The starting design is an antibody Fv modelled against a helix-turn-helix transcriptional regulator from Bacillales.

Target sequence: MNNIVKYLRLSEKYDLTQEELAAALGVSRHTIISIEKGGSTTAEMVIKIGHFFNKDPREIFFIHDVEQSLQKEQLSAI

Starting design: VH: EVQLVESGGGLVQPGGSLRLSCAASGFTSSIYWMSWVRQAPGKGLEWVATIRTRGGYTYYLDSVKGRFTISRDSSKNTLYLQMNSLRAEDTAVYYCAPTTSNFEIYWGQGTLVTVSS VL: DIQMTQSPSSLSASVGDRVTITCKASQNVFNLLAWYQQKPGKAPKTLIYLASKLHTGVPSRFSGSGSGTDFTLTISSLQPEDFATYFCLQPGITRWTFGQGTKVEIK

The two are predicted to dock like this:
């Protein structure tokens, strides 16, 4: 599942390593690596990540190519 | 072994300034945050300020914004708190609190700041 | 802003008692919850970090449990050196929030 977890993790507000994010969420570092590479994840994890970054999960994870394209354009403009 | 040495506390009049220092050594893990936490006489702990070690981002308790500045010298592994426009309610013991990448928080012994006429 | 509420504010106990202290967060804090001990005139001492992990050198009679919003510190068999005040702390990304403390007194 395509997502912007790596971008949010490294953003000015958070600036977390993969291991630090994993510790905060109570998961393995491997889980974070897999998610950032677009691997499959559970609905529970998608919601948990949304709460952690204080964002709607649909702003972070993309199921539809049109939404993904719009999100990439917004990130590139920054 | 982890060692934290705080200094710079003392007696100062309202409106005055102090600069607190915390020299940190002996950490074997990466440090994610370095923080100041204070405790007024007979009161609980109160977070004052935090600086991120990698990005240098700073965060402050609302009542100290614009008066206090947290900073660090990475070459000396030293944390600072510049305190200006001090008020009686700033009277407290100030603790240095570095936090590792596994969110383990360490505490110094504290330095007393007294603000009175 | 996140608020941390400890219960009870104080308790009386005897050596050997099991002591339980709770901490409730107003929002999900995930595993980012620590427990500290403080004695009069002394600096805080970390007991538990990441909700359930023992800090180096802390005796195994201390344990932490919970995640999300509800957290518990347990002392399985209270010792004379454990009479102190105990705090929970949420080390948030942009600010920290403390519980108000729980004083554990000798009965």
């Amino acid at each position: 599942m395509n997502n912007i977890v790596k971008y949010l993790r490294l953003s000015e507000k958070y600036d977390l390593t993969q291991e630090e994010l994993a510790a905060a969420l109570g998961v393995s570092r491997h889980t974070i690596i897999s998610i950032e590479k677009g691997g499959s994840t559970t609905a529970e994890m998608v919601i948990k990540i949304g709460h952690f970054f204080n964002k709607d999960p649909r702003e972070i994870f993309f199921i539809h190519d049109v939404e993904q394209s719009l999100q990439k354009e917004q990130l590139s403009a920054i | 072994e982890v060692q934290l040495v705080e200094s710079g506390g003392g007696l100062v009049q309202p409106g005055g300034s102090l600069r607190l220092s915390c020299a940190a050594s002996g950490f074997t893990s990466s440090i994610y945050w370095m923080s100041w936490v204070r405790q007024a006489p007979g009161k609980g702990l109160e977070w004052v300020a935090t600086i991120r070690t990698r990005g240098g981002y700073t965060y402050y308790l609302d009542s100290v914004k614009g008066r206090f500045t947290i900073s660090r010298d990475s070459s000396k592994n030293t944390l600072y708190l510049q305190m200006n426009s001090l008020r009686a309610e700033d009277t407290a013991v100030y603790y240095c609190a570095p936090t590792t990448s596994n969110f383990e928080i360490y505490w110094g012994q504290g330095t007393l700041v007294t603000v009175s006429s | 802003d996140i608020q941390m509420t400890q219960s009870p504010s104080s308790l009386s106990a005897s050596v050997g008692d099991r002591v339980t202290i709770t901490c409730k967060a107003s929002q999900n804090v995930f595993n980012l919850l620590a427990w500290y001990q403080q004695k009069p005139g002394k600096a805080p001492k970390t007991l538990i970090y990441l909700a359930s992990k023992l800090h180096t050198g802390v005796p195994s009679r201390f344990s932490g449990s919970g995640s999300g919003t509800d957290f518990t510190l347990t002392i399985s068999s209270l010792q004379p050196e454990d009479f102190a005040t105990y705090f929970c702390l949420q080390p948030g990304i942009t600010r920290w929030t403390f519980g108000q403390g729980t004083k554990v007194e000798i009965k």

Residues are numbered sequentially along each chain. HC and LC mark the binder's heavy and light chains, and unprefixed residues belong to the target. The HC mainly faces the loop from E12 to T17 and the adjoining helical E20. The LC lies against K13 and Y14 and a largely nonpolar helical surface formed by A23, A24, L25, K48, H51 and F52. All structures and binding outcomes are computed, not measured. Each step modifies the template, the best design up to that point.

The first step is LC I93F, in CDR-L3, where the isoleucine rests against K13 and Y14. With this substitution, the binder is predicted to hold the target far more firmly, and the variant becomes the template. The phenylalanine meets Y14, L16 and F52, while HC R52 gains contacts along E12 to Y14. The larger ring probably reaches nonpolar surface that isoleucine leaves uncovered.

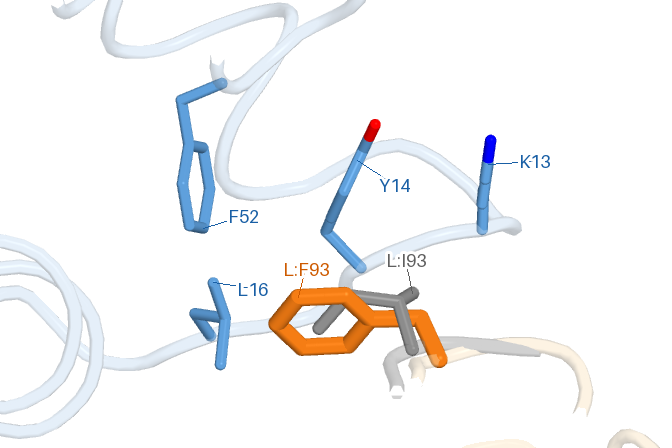
LC I93F beside K13, Y14, L16 and F52, with the old side chain in gray, the new one in orange and target residues in blue. These views use one predicted model apiece and draw its polar contacts as dashes; some don't hold up in repeat predictions, and the text doesn't count them.

HC Y57G + HC F103L alters a CDR-H2 tyrosine touching E12 and a CDR-H3 phenylalanine touching E20 and A23. The variant is predicted to bind far worse and is dropped. No reliable binding arrangement emerges. Both substitutions remove an aromatic ring, but their effects cannot be separated.

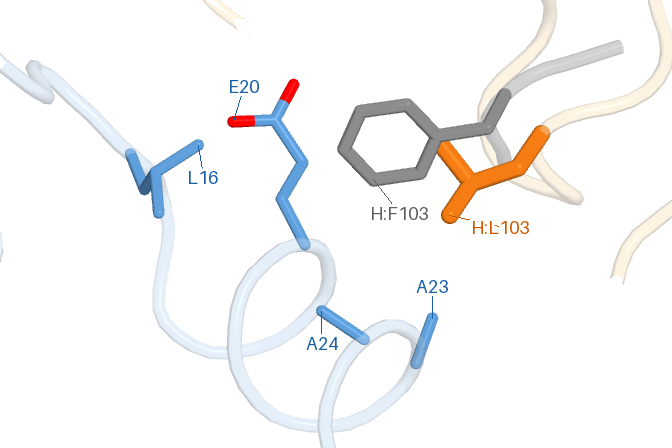
HC F103L near L16, E20, A23 and A24.

LC G92Y adds a side chain at a CDR-L3 position with no consistent target contact. Bearing it, the binder is expected to bind more strongly, and this becomes the template. The tyrosine lies against Y14 and L16 and hydrogen-bonds to the Y14 backbone. The pose shifts: HC Y32 releases those residues, and HC R52 forms salt bridges with D15 and E20. Filling vacant space beside nonpolar side chains plausibly drives the gain.

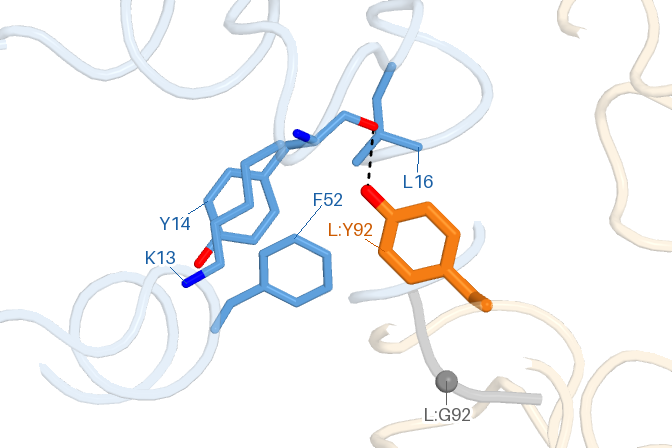
LC G92Y among K13, Y14, L16 and F52.

HC F103Y adds a hydroxyl to the ring that now rests on E20. With it, the modelled binder holds the target far less firmly, so phenylalanine stays. The tyrosine touches E20, A23 and A24 and hydrogen-bonds to the E20 backbone, while LC Y92 loses its bond to Y14. The contacts do not explain so large a loss, though burying a polar group against the helix may be costly.

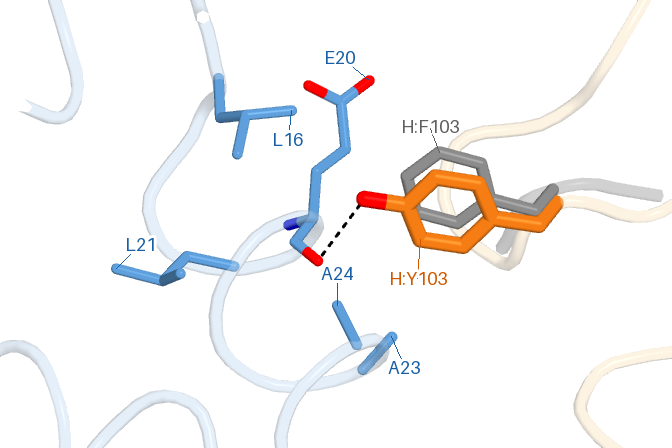
HC F103Y with L16, E20, L21, A23 and A24.

HC F103W + LC L32Y replaces the phenylalanine on E20 and a CDR-L1 leucine on A24. The variant is set aside, as predicted binding is far worse. Its placement on the target is too uncertain to assign contacts. Larger side chains may crowd the helix, but neither substitution can be blamed individually.

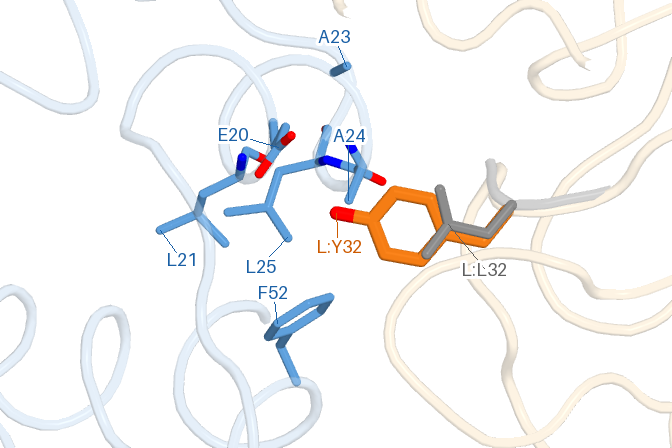
LC L32Y, overlaid on the template's pose, with E20, A23, A24, L25 and F52.

LC A51I + LC R95P changes positions in CDR-L2 and CDR-L3, neither in steady contact with the target. Bearing this pair, the binder is predicted to bind more strongly, and both substitutions enter the template. The new residues also stay off the target, but LC N31 gains a hydrogen bond to the A23 backbone and contact with A24. An indirect effect on loop shape is plausible, with the share of each substitution unknown.

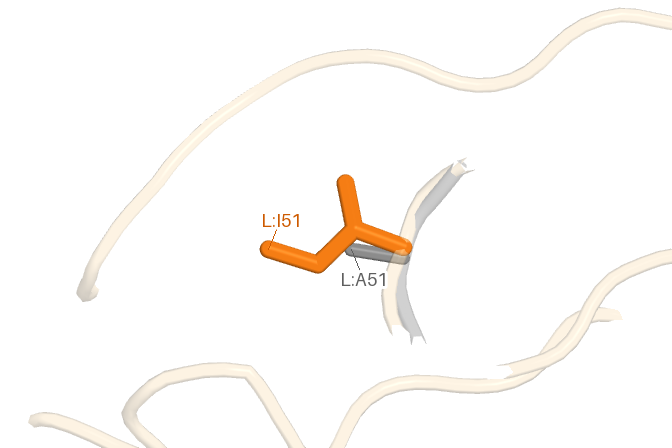
LC A51I, with no target residue near enough to be shown.

HC Y57F removes the hydroxyl from a ring lying against E12 and D15. With it, the binder is expected to hold the target about as firmly, and the template is unchanged. Phenylalanine keeps the same partners, suggesting that the hydroxyl contributes little.

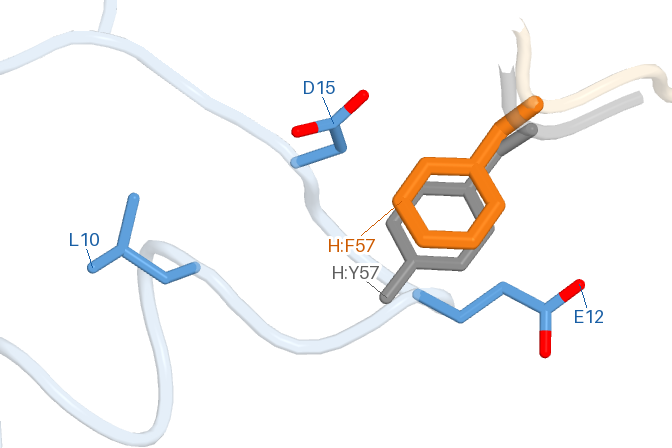
HC Y57F near L10, E12 and D15.

LC Y92S replaces the tyrosine that covers Y14 and L16 and bonds to the Y14 backbone. The variant binds far worse in the prediction and is dropped. Serine makes no lasting contact. Like the original glycine, it is presumably too small to reach this surface.

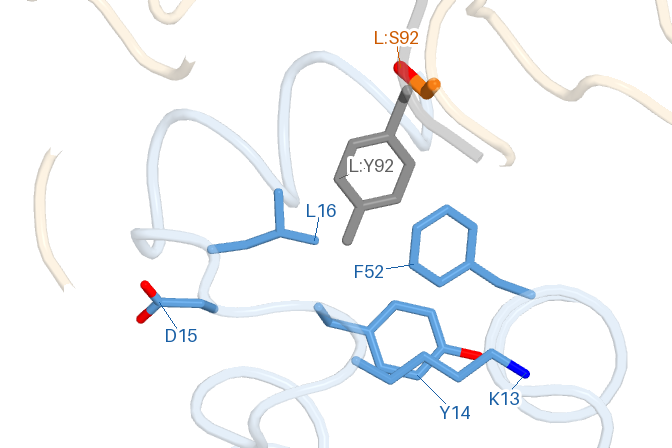
LC Y92S with K13, Y14, D15, L16 and F52.

HC R52S removes a CDR-H2 arginine that touches D15, hydrogen-bonds to its backbone and forms salt bridges with D15 and E20. Bearing serine, the binder is predicted to bind less strongly, so arginine stays. Serine does not engage the target, and the backbone bonds from HC Y59 to E12 and LC Y92 to Y14 disappear. HC Y32 and HC R54 pick up loop contacts, apparently without making up for the vacated space.

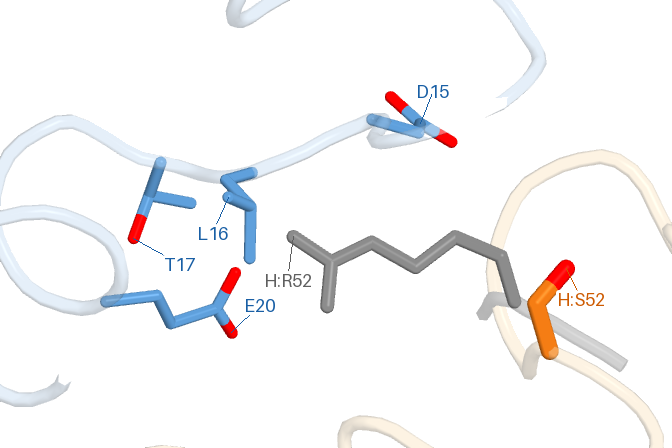
HC R52S opposite D15, L16, T17 and E20.

HC R52V replaces the same salt-bridging arginine with a branched, nonpolar residue. With valine, the modelled binder holds the target about as firmly, and the template is retained. Valine only grazes K13, Y14 and D15, and its neighbours rearrange much as they do with serine. The salt bridges therefore seem dispensable. Valine's extra bulk may account for its advantage over serine, though the contacts do not settle this.

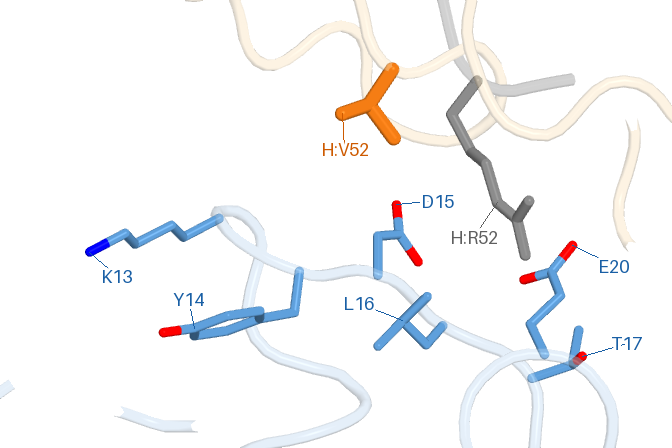
HC R52V facing the K13 to T17 stretch and E20.

LC F30I changes the CDR-L1 ring that lies against L25, K48, H51 and F52. The variant is not kept, since its predicted binding is worse. Isoleucine reaches the same residues, while HC R52 loses its salt bridge to D15. A flat ring probably covers this patch better than a branched side chain.

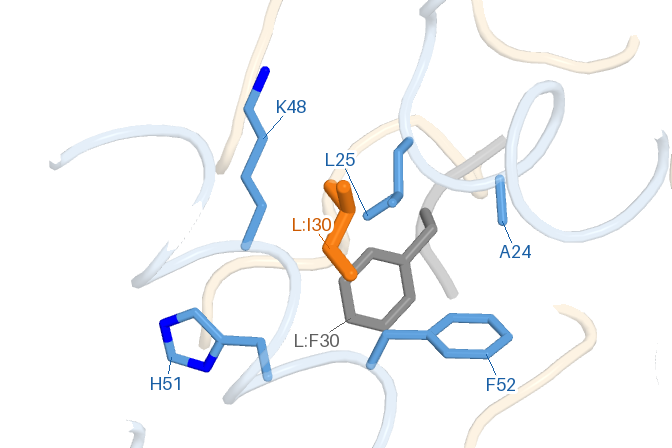
LC F30I against A24, L25, K48, H51 and F52.

HC Y59W replaces a CDR-H2 tyrosine hydrogen-bonded to the E12 backbone. Bearing tryptophan, the binder is expected to bind less strongly, and tyrosine stays. The indole merely brushes E12 and K13, and the bond is gone. HC R52V loses that bond without penalty, so poor fit of the larger ring may also contribute.

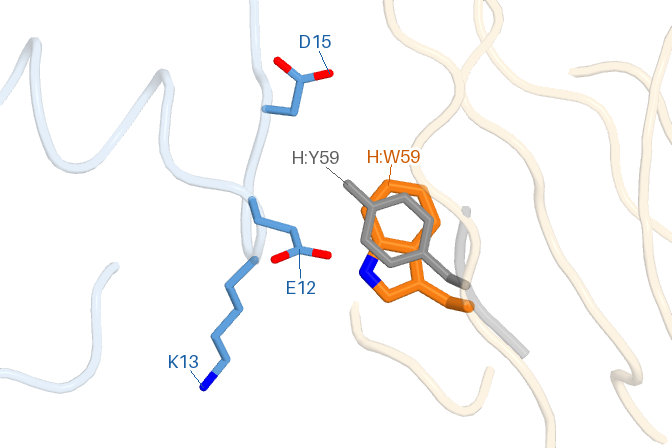
HC Y59W near E12, K13 and D15.

HC Y32T + HC R52K changes a CDR-H1 tyrosine resting on E20 and the arginine bridging D15 and E20. With both, the binder is predicted to hold the target about as firmly, and neither is adopted. Threonine touches and hydrogen-bonds to E20. Lysine keeps the D15 contact and backbone bond but forms no salt bridge. This again suggests that charge pairing is optional, although the substitutions could offset each other.

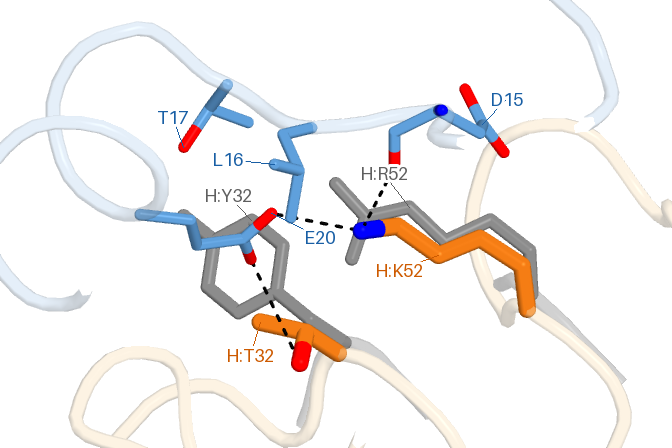
HC Y32T + HC R52K with D15, L16, T17 and E20.

LC F30V places a smaller residue where the ring meets L25, K48, H51 and F52. The variant binds worse in the model and is dropped. Valine keeps K48 and F52 but loses L25 and H51, although LC N28 now touches H51. As with isoleucine, an aliphatic group appears to be a poor substitute for the aromatic face.

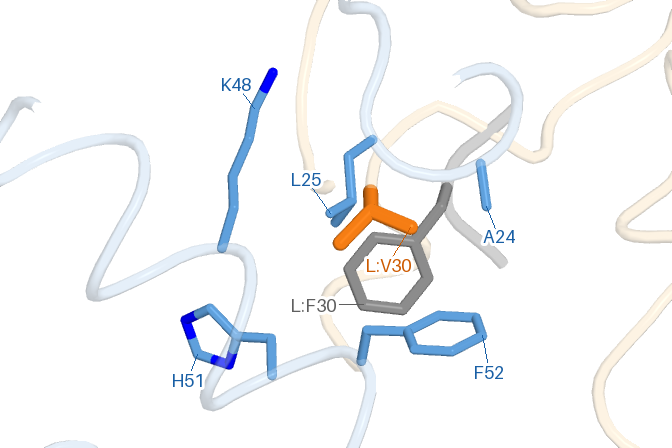
LC F30V beside A24, L25, K48, H51 and F52.

LC Y92F removes the hydroxyl from the residue that covers Y14 and L16 and bonds to the Y14 backbone. Bearing phenylalanine, the binder has about the same predicted strength, so the template stands. The ring keeps both partners without the hydrogen bond. Together with the glycine and serine results, this points to the ring as the important feature.

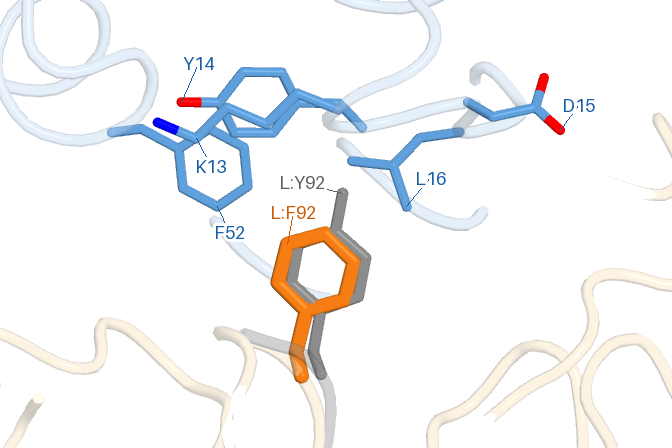
LC Y92F with K13, Y14, D15, L16 and F52.

HC R52Y + HC Y59F replaces the arginine at D15 and E20 and the tyrosine bonded to the E12 backbone. With this pair, the binder is predicted to hold the target far less firmly, and the variant is discarded. The model finds no dependable placement. A rigid ring at HC 52 may crowd the loop, but its effect is not isolated from the loss of the HC Y59 hydroxyl.

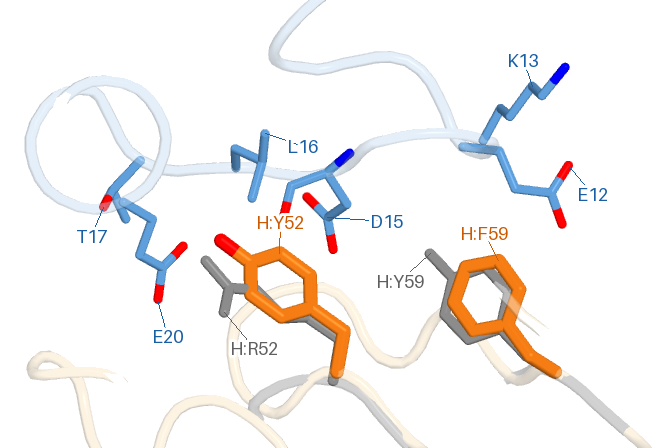
HC R52Y + HC Y59F, overlaid on the template's pose, with E12, K13, D15, L16, T17 and E20.

The best design overall carries LC A51I + LC G92Y + LC I93F + LC R95P and an unchanged HC. It is predicted to bind far better than the starting design, with a confidently modelled interface.

Final design: VH: EVQLVESGGGLVQPGGSLRLSCAASGFTSSIYWMSWVRQAPGKGLEWVATIRTRGGYTYYLDSVKGRFTISRDSSKNTLYLQMNSLRAEDTAVYYCAPTTSNFEIYWGQGTLVTVSS VL: DIQMTQSPSSLSASVGDRVTITCKASQNVFNLLAWYQQKPGKAPKTLIYLISKLHTGVPSRFSGSGSGTDFTLTISSLQPEDFATYFCLQPYFTPWTFGQGTKVEIK

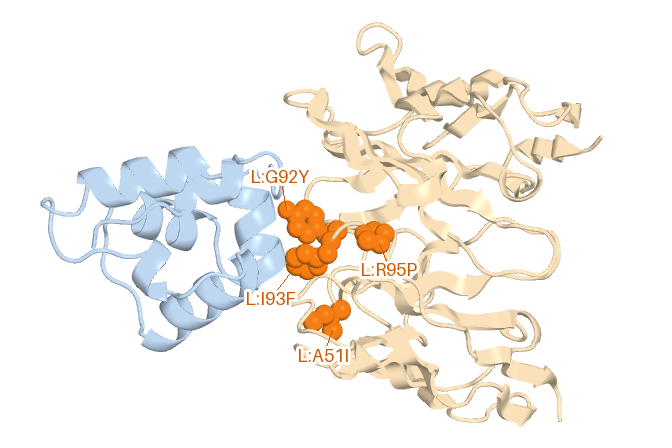
The final complex, with the target in pale blue, the binder in pale orange and side chains that differ from the start as orange spheres.

For this target, the predictions favor aromatic rings over its nonpolar surfaces: phenylalanine at LC 30 against L25, K48, H51 and F52, tyrosine or phenylalanine at LC 92 against Y14 and L16, and phenylalanine at LC 93 beside F52. They also favor phenylalanine at HC 103 against E20 and A23, and the pairing of LC I51 with LC P95 away from the interface. The acidic loop is more permissive: HC 57 accepts tyrosine or phenylalanine, and HC 52 accepts arginine, valine or, alongside HC T32, lysine. The predictions disfavor isoleucine or valine at LC 30, glycine or serine at LC 92, serine at HC 52, tryptophan in place of HC Y59 and tyrosine at HC 103. Across these variants, well-fitted rings appear to matter more than any individual hydrogen bond or salt bridge.